The target is the bacterial sulfurtransferase TusA: MKQLELDARRLLCPLPVIKTQNKVAELSSGDLLKVICTDPGALSDIPAWARIHGHQIVESVEEGDEITITVRVGA

The starting nanobody, numbered sequentially along its chain: QVQLQESGGGLVQPGGSLRLSCAASGSISSFDAVGWYRQAPGKQREPVAISTKGGGTFYAEPVKGRFTISRDNAQNKVYLQMNSLKPEDTAVYYCWLFDLKRLSDSWGQGTQVTVSS

Here is the predicted structure of the unmutated complex.
């Protein structure tokens, strides 16, 4: 199980979810990807994307202007 | 749904230029992002250049300053101008659309670009 970060700060919708999709394609089932965003649209886009593609949202944290969404890669 | 057809690929010497075109069967302006991916033999498909509906662009690090994405929404075409080509740019290049509402991709058939002496 790998734990990686993806910096998606200062990227506007839909780039955070697109970058998440591209990065997850490099990962294996059970890996964790922490996506760091500043566009609030990511709070909707990334969880919806994860649900459609069989991934799990482990944690979603908002602190100031930053949003951190942690995705566990599904099978 | 929307069909994509790439053209403009071919064989070119290092340092040369190519312009890829992608014709879409429907409106590209309704998609949240359009772009180009590539896949070299034995490697995973990777993003090259992306243009968003809001006017943002993204370029993969190896192509920054050498490749330029553009689009013609009226004619439903997407372009990739490739300058200063290197052997490591050799790949099949795919046109790509992204629908944020459906969270889904559409892909073209691909066009081969080969950079070799």

All structures and all effects of mutations described here are computed predictions, not measurements.

Do the binder mutations Leu100→Tyr and Leu103→Ile leave binding better or worse than in the starting design? Far worse, by prediction. In the binder's CDR3 loop, Leu100 rests against target Pro14 and Asp45, and Leu103 against target Ala48, Trp49 and Ile52. With a bulky ring at one position and altered branching at the other, the variant has no reliable placement. Either mutation could be responsible.

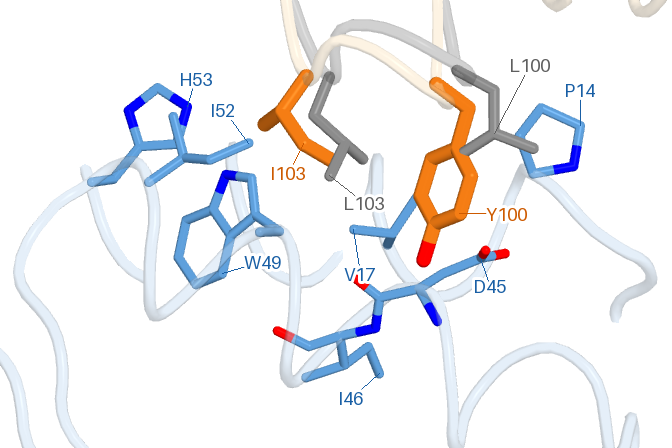
Leu100→Tyr and Leu103→Ile are overlaid on the earlier pose, with old side chains gray, new ones orange and target residues, including Pro14 and Trp49, blue. Dashes in these pictures mark polar contacts in a single prediction; some don't hold up in repeat predictions, and the text doesn't count them.

Does Phe98→Ile improve the starting design's recognition of TusA? No, predicted recognition worsens sharply. Phe98 in CDR3 covers a hydrophobic patch formed by target Pro14, Val17 and Ile18. No convincing complex emerges with isoleucine, which suggests that a smaller, branched side chain cannot replace the flat ring.

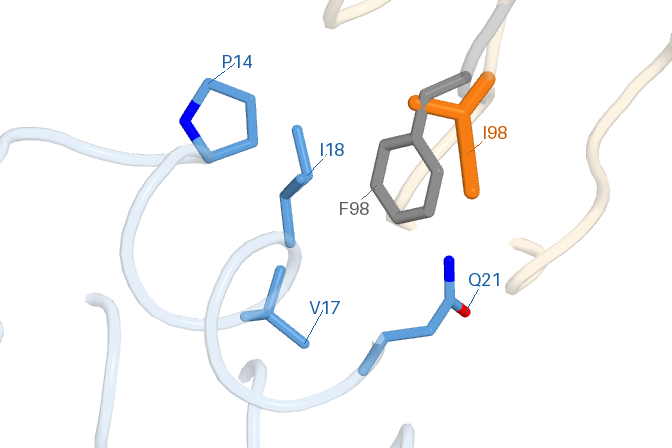
Phe98→Ile is overlaid on the earlier pose beside target Pro14, Val17 and Ile18.

Suppose Leu100→Tyr and Asp105→Ser were present: would the starting design become a poorer binder? Yes, it is predicted to be much poorer. Asp105 in CDR3 hydrogen-bonds to target Gln21, which serine may be too short to reach. The variant's placement is uncertain, and although tyrosine at 100 is again a suspect, its effect is not isolated.

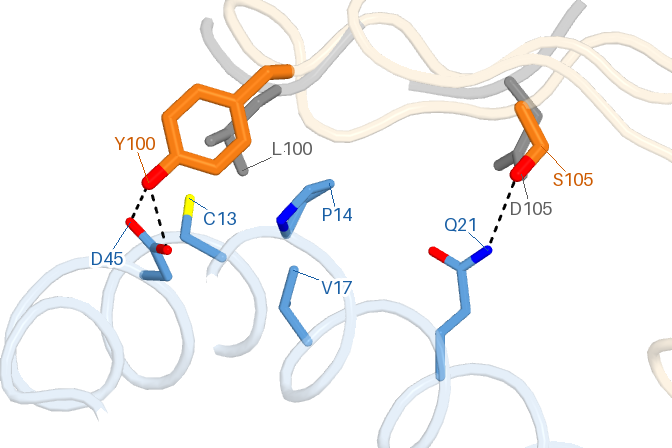
Leu100→Tyr and Asp105→Ser appear with target Pro14, Gln21 and Asp45.

What happens to binding when the starting design carries Asp32→Asn and Asp105→Asn? Predicted binding deteriorates. Asn32 in CDR1 sits against target Pro14, which the aspartate only grazes, and Asn105 keeps the hydrogen bond to target Gln21. Both mutations remove a negative charge, but the contacts do not explain the decline.

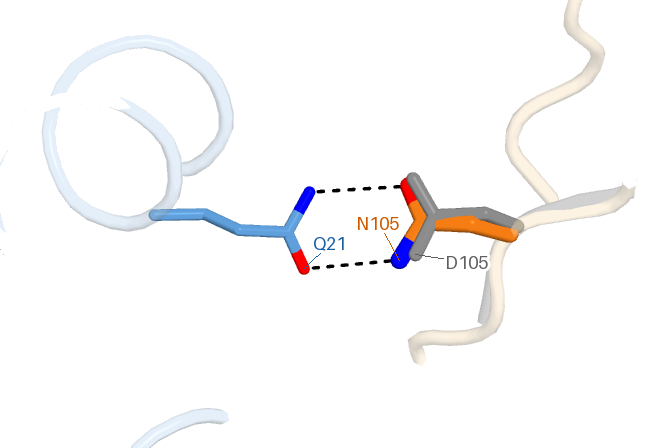
Asp105→Asn appears with target Gln21.

What does Leu103→Lys mean for target engagement? Engagement is expected to be far weaker than in the starting design. Leucine lies on the nonpolar side chains of target Ala48, Trp49 and Ile52. Burying a charge there is probably costly, and the variant finds no dependable position.

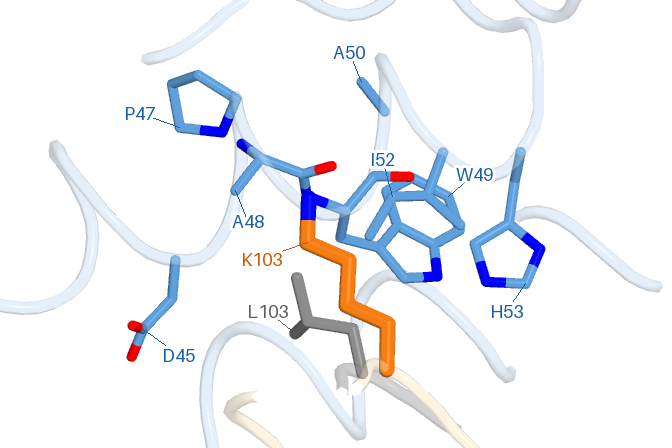
Leu103→Lys is overlaid on the earlier pose near target Ala48, Trp49 and Ile52.

Does Leu100→Met weaken or strengthen the starting design's grip? It strengthens the predicted grip. Methionine keeps leucine's contacts with target Pro14 and Asp45 and adds target Cys13, perhaps because its flexible, unbranched chain reaches farther. Elsewhere, binder framework residue Gln44 gains contact with target Glu26. This variant becomes the best design so far, and Met100 is carried forward.

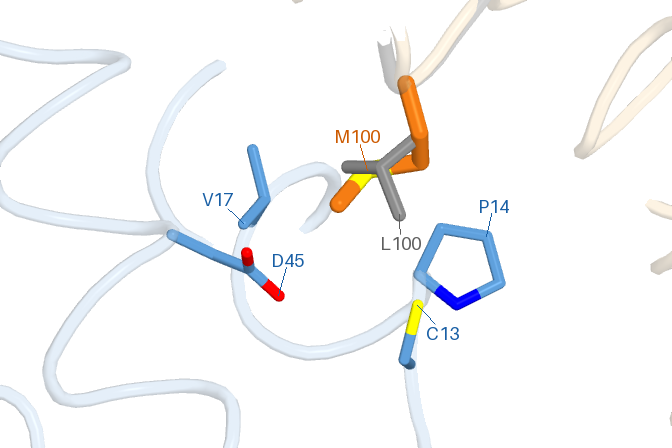
Leu100→Met appears with target Cys13, Pro14, Val17 and Asp45.

Is binding better or worse with Phe98→Leu than in the best design so far? It is computed to be far worse. Phe98 now lies against target Val17 and Ile18, whereas the leucine variant cannot be placed with confidence. As with isoleucine, hydrophobicity without the ring's shape seems insufficient.

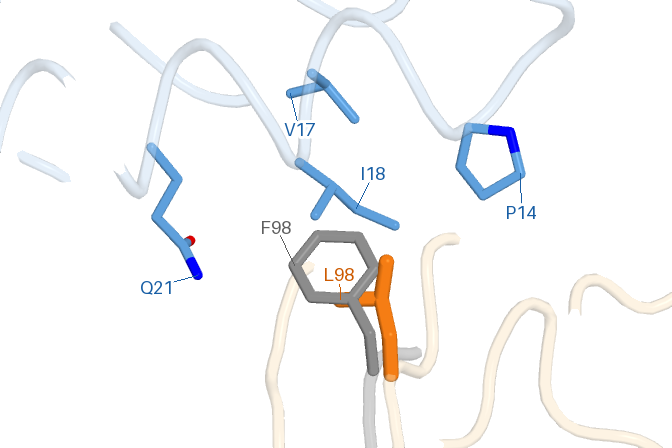
Phe98→Leu appears with target Pro14, Val17, Ile18 and Gln21.

Do Asp32→Trp and Arg102→Met confer improved recognition? No, modelled recognition falls far below that of the best design so far. Binder Asp32 now contacts target Pro14, while Arg102 in CDR3 only brushes target Ile52. The variant yields no trustworthy complex, so crowding by tryptophan cannot be distinguished from the loss of either charge.

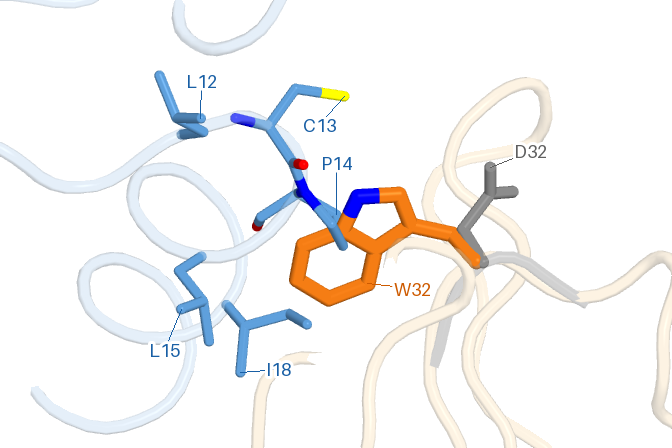
Asp32→Trp is overlaid on the earlier pose near target Cys13, Pro14 and Leu15.

If Asp32→Ser and Ser104→Phe were present, would the best design so far become a poorer binder? Yes, a poorer one by prediction. Ser32 retains the contact with target Pro14. Ser104 in CDR3 skims target His53, but phenylalanine finds no lasting partner, so it may add hydrophobic surface for no return. Neither mutation can be blamed alone.

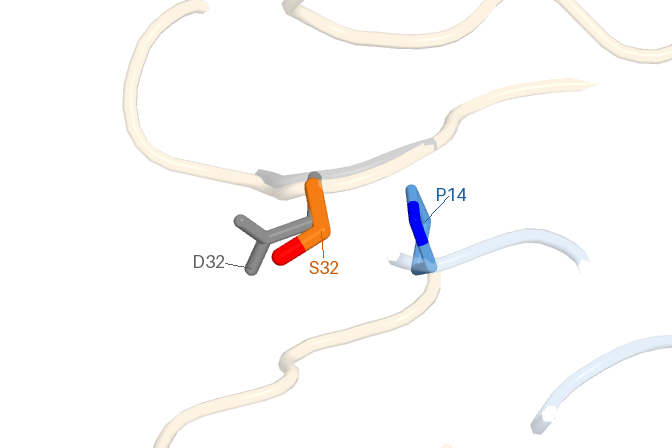
Asp32→Ser appears with target Pro14.

What happens when the best design so far carries Met100→Val and Leu103→Thr? Predicted binding deteriorates greatly. Met100 contacts target Cys13, Pro14 and Asp45, while Leu103 covers target Ala48, Trp49 and Ile52 and makes a backbone hydrogen bond to target His53. The shorter, beta-branched replacements may underfill both sites, though the variant's structure is too uncertain to tell.

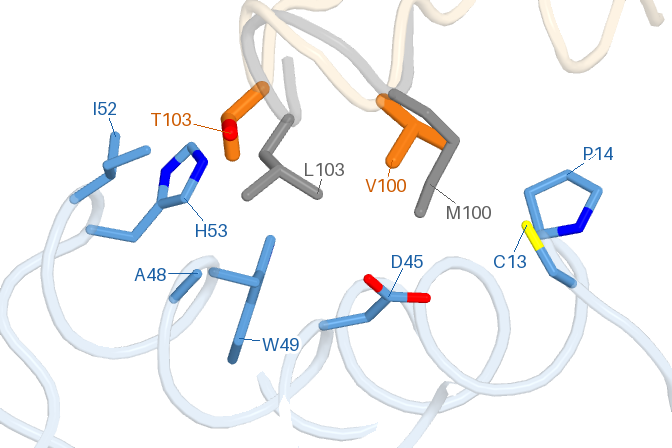
Met100→Val and Leu103→Thr are overlaid on the earlier pose near target Pro14, Asp45 and Trp49.

What consequence does Thr52→Ser have for engagement? Modelled engagement is weaker than in the best design so far. Thr52 in CDR2 touches target Pro14 and Leu15, and serine keeps only Pro14. Both side chains have a hydroxyl, so threonine's extra methyl group probably supplies useful nonpolar contact.

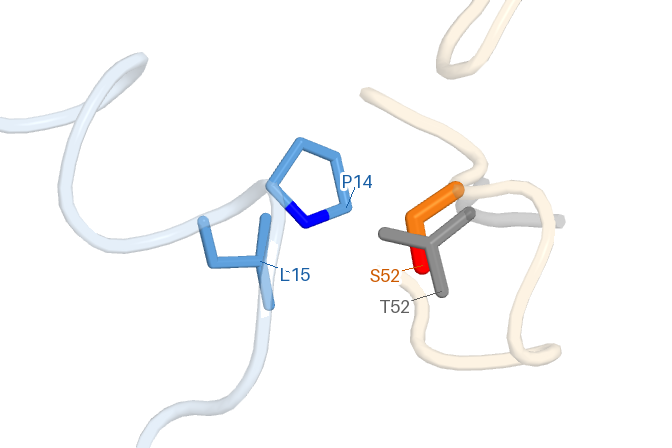
Thr52→Ser appears with target Pro14 and Leu15.

Would Phe98→Tyr loosen or tighten the grip of the best design so far? It greatly loosens the computed grip. Phenylalanine's fit against target Val17 and Ile18 gives way to an ill-defined complex. Tyrosine adds only a hydroxyl, which suggests that this site tolerates little extra length or polarity.

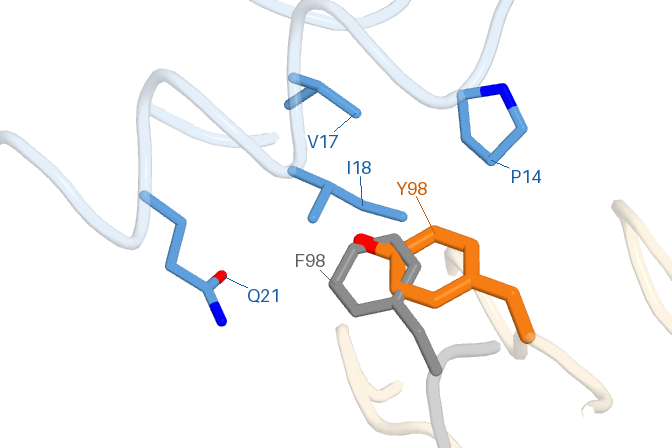
Phe98→Tyr appears with target Pro14, Val17, Ile18 and Gln21.

Does Ile50→Val leave binding better or worse than in the best design so far? The prediction is far worse. Ile50 in CDR2 has only glancing contact with target Leu15 and Ile18, yet trimming it by a carbon leaves no reliable binding arrangement. Such light contacts do not explain so large a loss; the residue may support its neighbours in the binder.

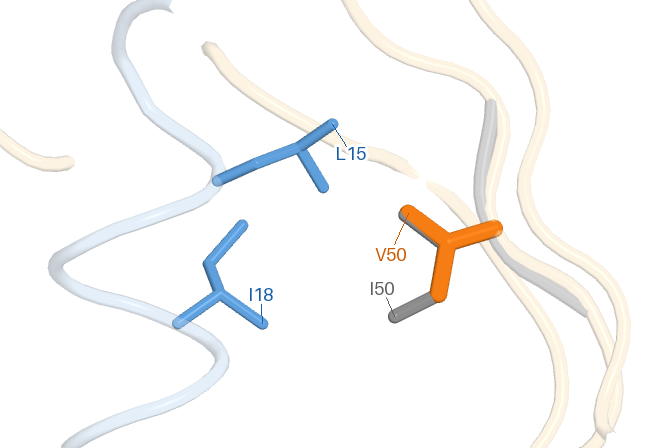
Ile50→Val is overlaid on the earlier pose beside target Leu15 and Ile18.

Do Phe98→Trp and Leu103→Asp improve recognition over the best design so far? No, predicted recognition worsens. The binder adopts a different pose: residue 98 leaves target Val17 and Ile18 for target Pro47 and Arg51, and residue 103 leaves the patch around target Trp49 and merely grazes Arg51. The larger ring, the new charge or both may be incompatible with the earlier fit.

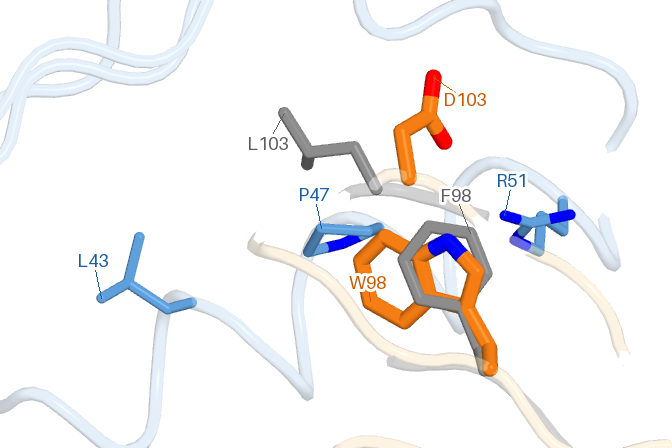
Phe98→Trp and Leu103→Asp appear with target Leu43, Pro47 and Arg51, with the old binder overlaid on the new pose.

Suppose the best design so far had Leu103→Phe and Ser104→Gly: would it be a poorer binder? No, it is predicted to be a better one. Phe103 keeps the contacts with target Ala48, Trp49 and Ile52 and the backbone hydrogen bond to His53, and also reaches target Val17 and Asp45. Gly104 lacks serine's faint touch on target His53, and Met100 loses target Cys13. The broader ring plausibly fills the site better, and glycine may help the loop adjust, but their contributions are not separated. Both mutations join Met100 in the best design so far.

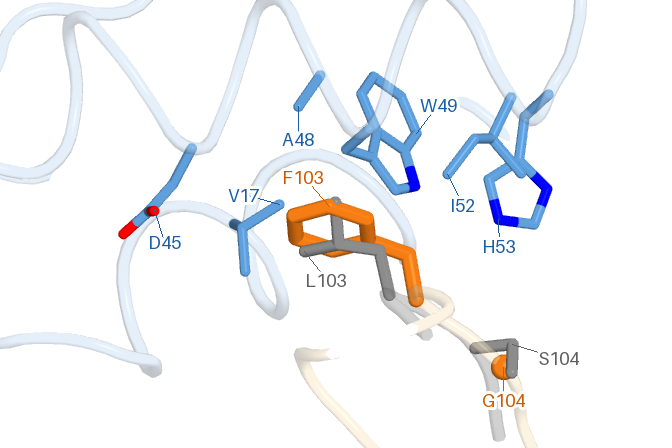
Leu103→Phe and Ser104→Gly appear with target Val17, Asp45, Trp49 and His53.

How does binding respond when this design carries Phe58→Ala and Phe98→Tyr? Computed binding drops steeply. Ala58 in CDR2 settles against target Leu15, which Phe58 hardly meets. Tyr98 keeps target Ile18 and hydrogen-bonds to target Gln21, but loses Val17. Binder Pro47 also loses target Asn22, and Phe103 loses target Asp45 and the backbone bond to His53. The new hydrogen bond apparently cannot offset these losses.

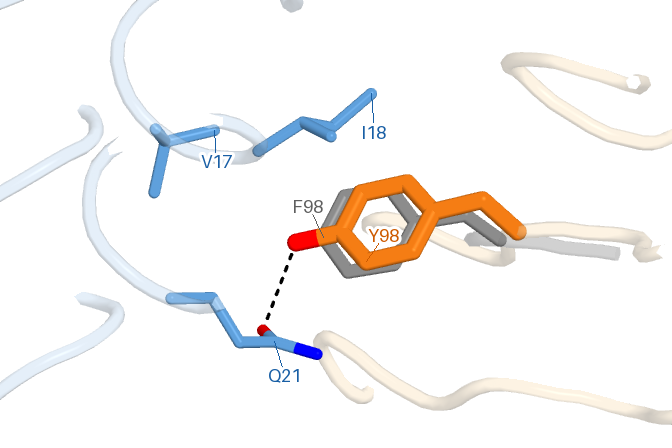
Phe98→Tyr appears with target Val17, Ile18 and Gln21.

What would you predict for engagement with Ile50→Lys? It is expected to be far weaker than in the best design so far. Lysine brings a charge to a position bordering the nonpolar target Leu15 and Ile18, and no credible complex results. Together with the valine result, this suggests that both size and hydrophobicity matter here.

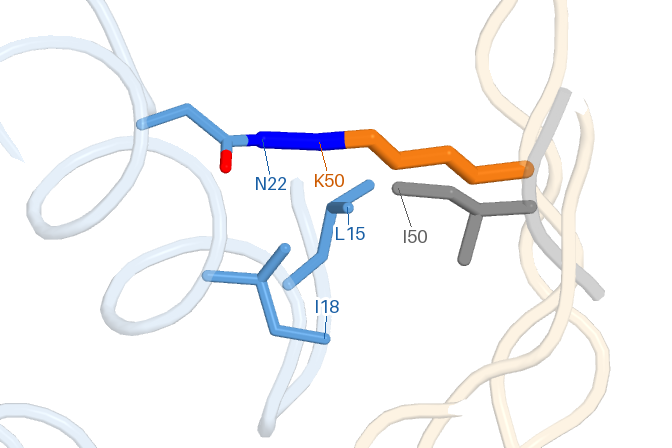
Ile50→Lys appears with target Leu15, Ile18 and Asn22.

Does Phe103→Ala weaken or strengthen the grip of the best design so far? It weakens the modelled grip severely. Alanine retains target Trp49, Ile52 and the backbone bond to His53, but loses Val17, Asp45 and Ala48. The binder shifts, and its Met100 parts from target Pro14. Bulk at 103 therefore seems to help seat the loop.

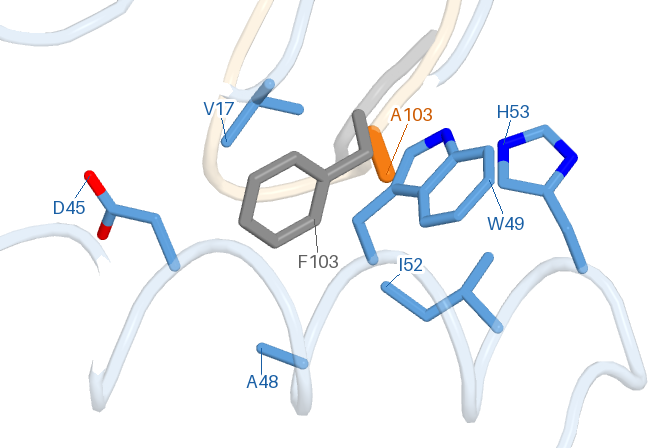
Phe103→Ala appears with target Val17, Asp45, Ala48 and Trp49.

With Met100→Leu and Phe103→Trp, is binding better or worse than in the best design so far? Far worse, according to the prediction. Met100 and Phe103 both contact target Val17 and Asp45, and replacing them leaves the binder without a clear placement. Tryptophan may overfill this shared space, although the return to leucine also undoes an earlier gain.

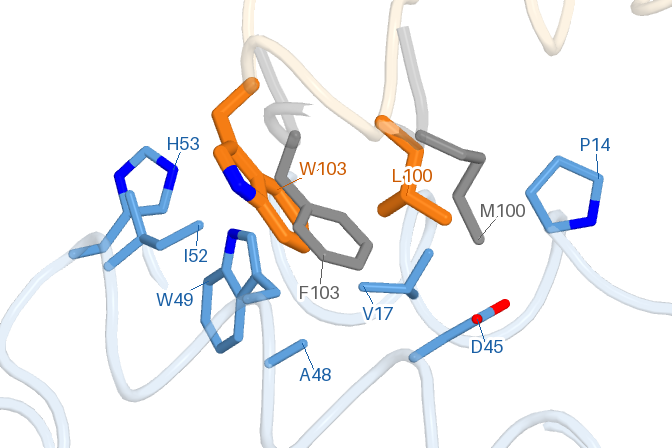
Met100→Leu and Phe103→Trp appear with target Pro14, Val17, Asp45 and Trp49.

The best design overall carries Leu100→Met, Leu103→Phe and Ser104→Gly. It is predicted to bind better than the starting design, with moderate confidence in the modelled interface.

Its sequence is: QVQLQESGGGLVQPGGSLRLSCAASGSISSFDAVGWYRQAPGKQREPVAISTKGGGTFYAEPVKGRFTISRDNAQNKVYLQMNSLKPEDTAVYYCWLFDMKRFGDSWGQGTQVTVSS

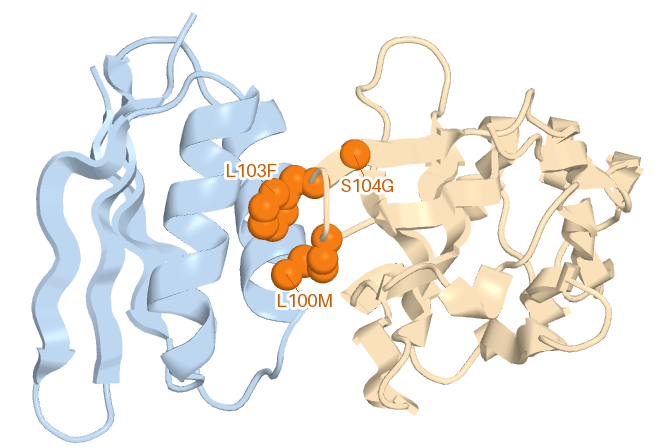
The final complex shows TusA in pale blue and the binder in pale orange, with side chains that differ from the start as orange spheres.

Against TusA, the predictions favor a closely fitted hydrophobic CDR3. They prefer phenylalanine at binder position 98, over target Val17 and Ile18, and flexible methionine at 100, against target Pro14, Val17 and Asp45. At 103 they prefer phenylalanine, accompanied by glycine at 104, spanning from target Val17 to the helical surface of Asp45, Ala48, Trp49 and Ile52.

Around this core, the favored binder keeps Thr52 on target Pro14 and Leu15, Asp32 on target Pro14, and Ile50 despite its light contacts. Its Asp105 hydrogen-bonds to target Gln21. Binder Trp96 meets target Ile18, and framework Tyr37 and Pro47 meet target Asn22, the tyrosine with a hydrogen bond, though no variant tests these three.

The predictions argue against isoleucine, leucine or tyrosine at 98, lysine or alanine at 103, valine or lysine at 50, and serine at 52. Tyrosine or valine at 100 and tryptophan at 32, 98 or 103 also fare poorly, but only alongside other mutations, so the case against each is less certain.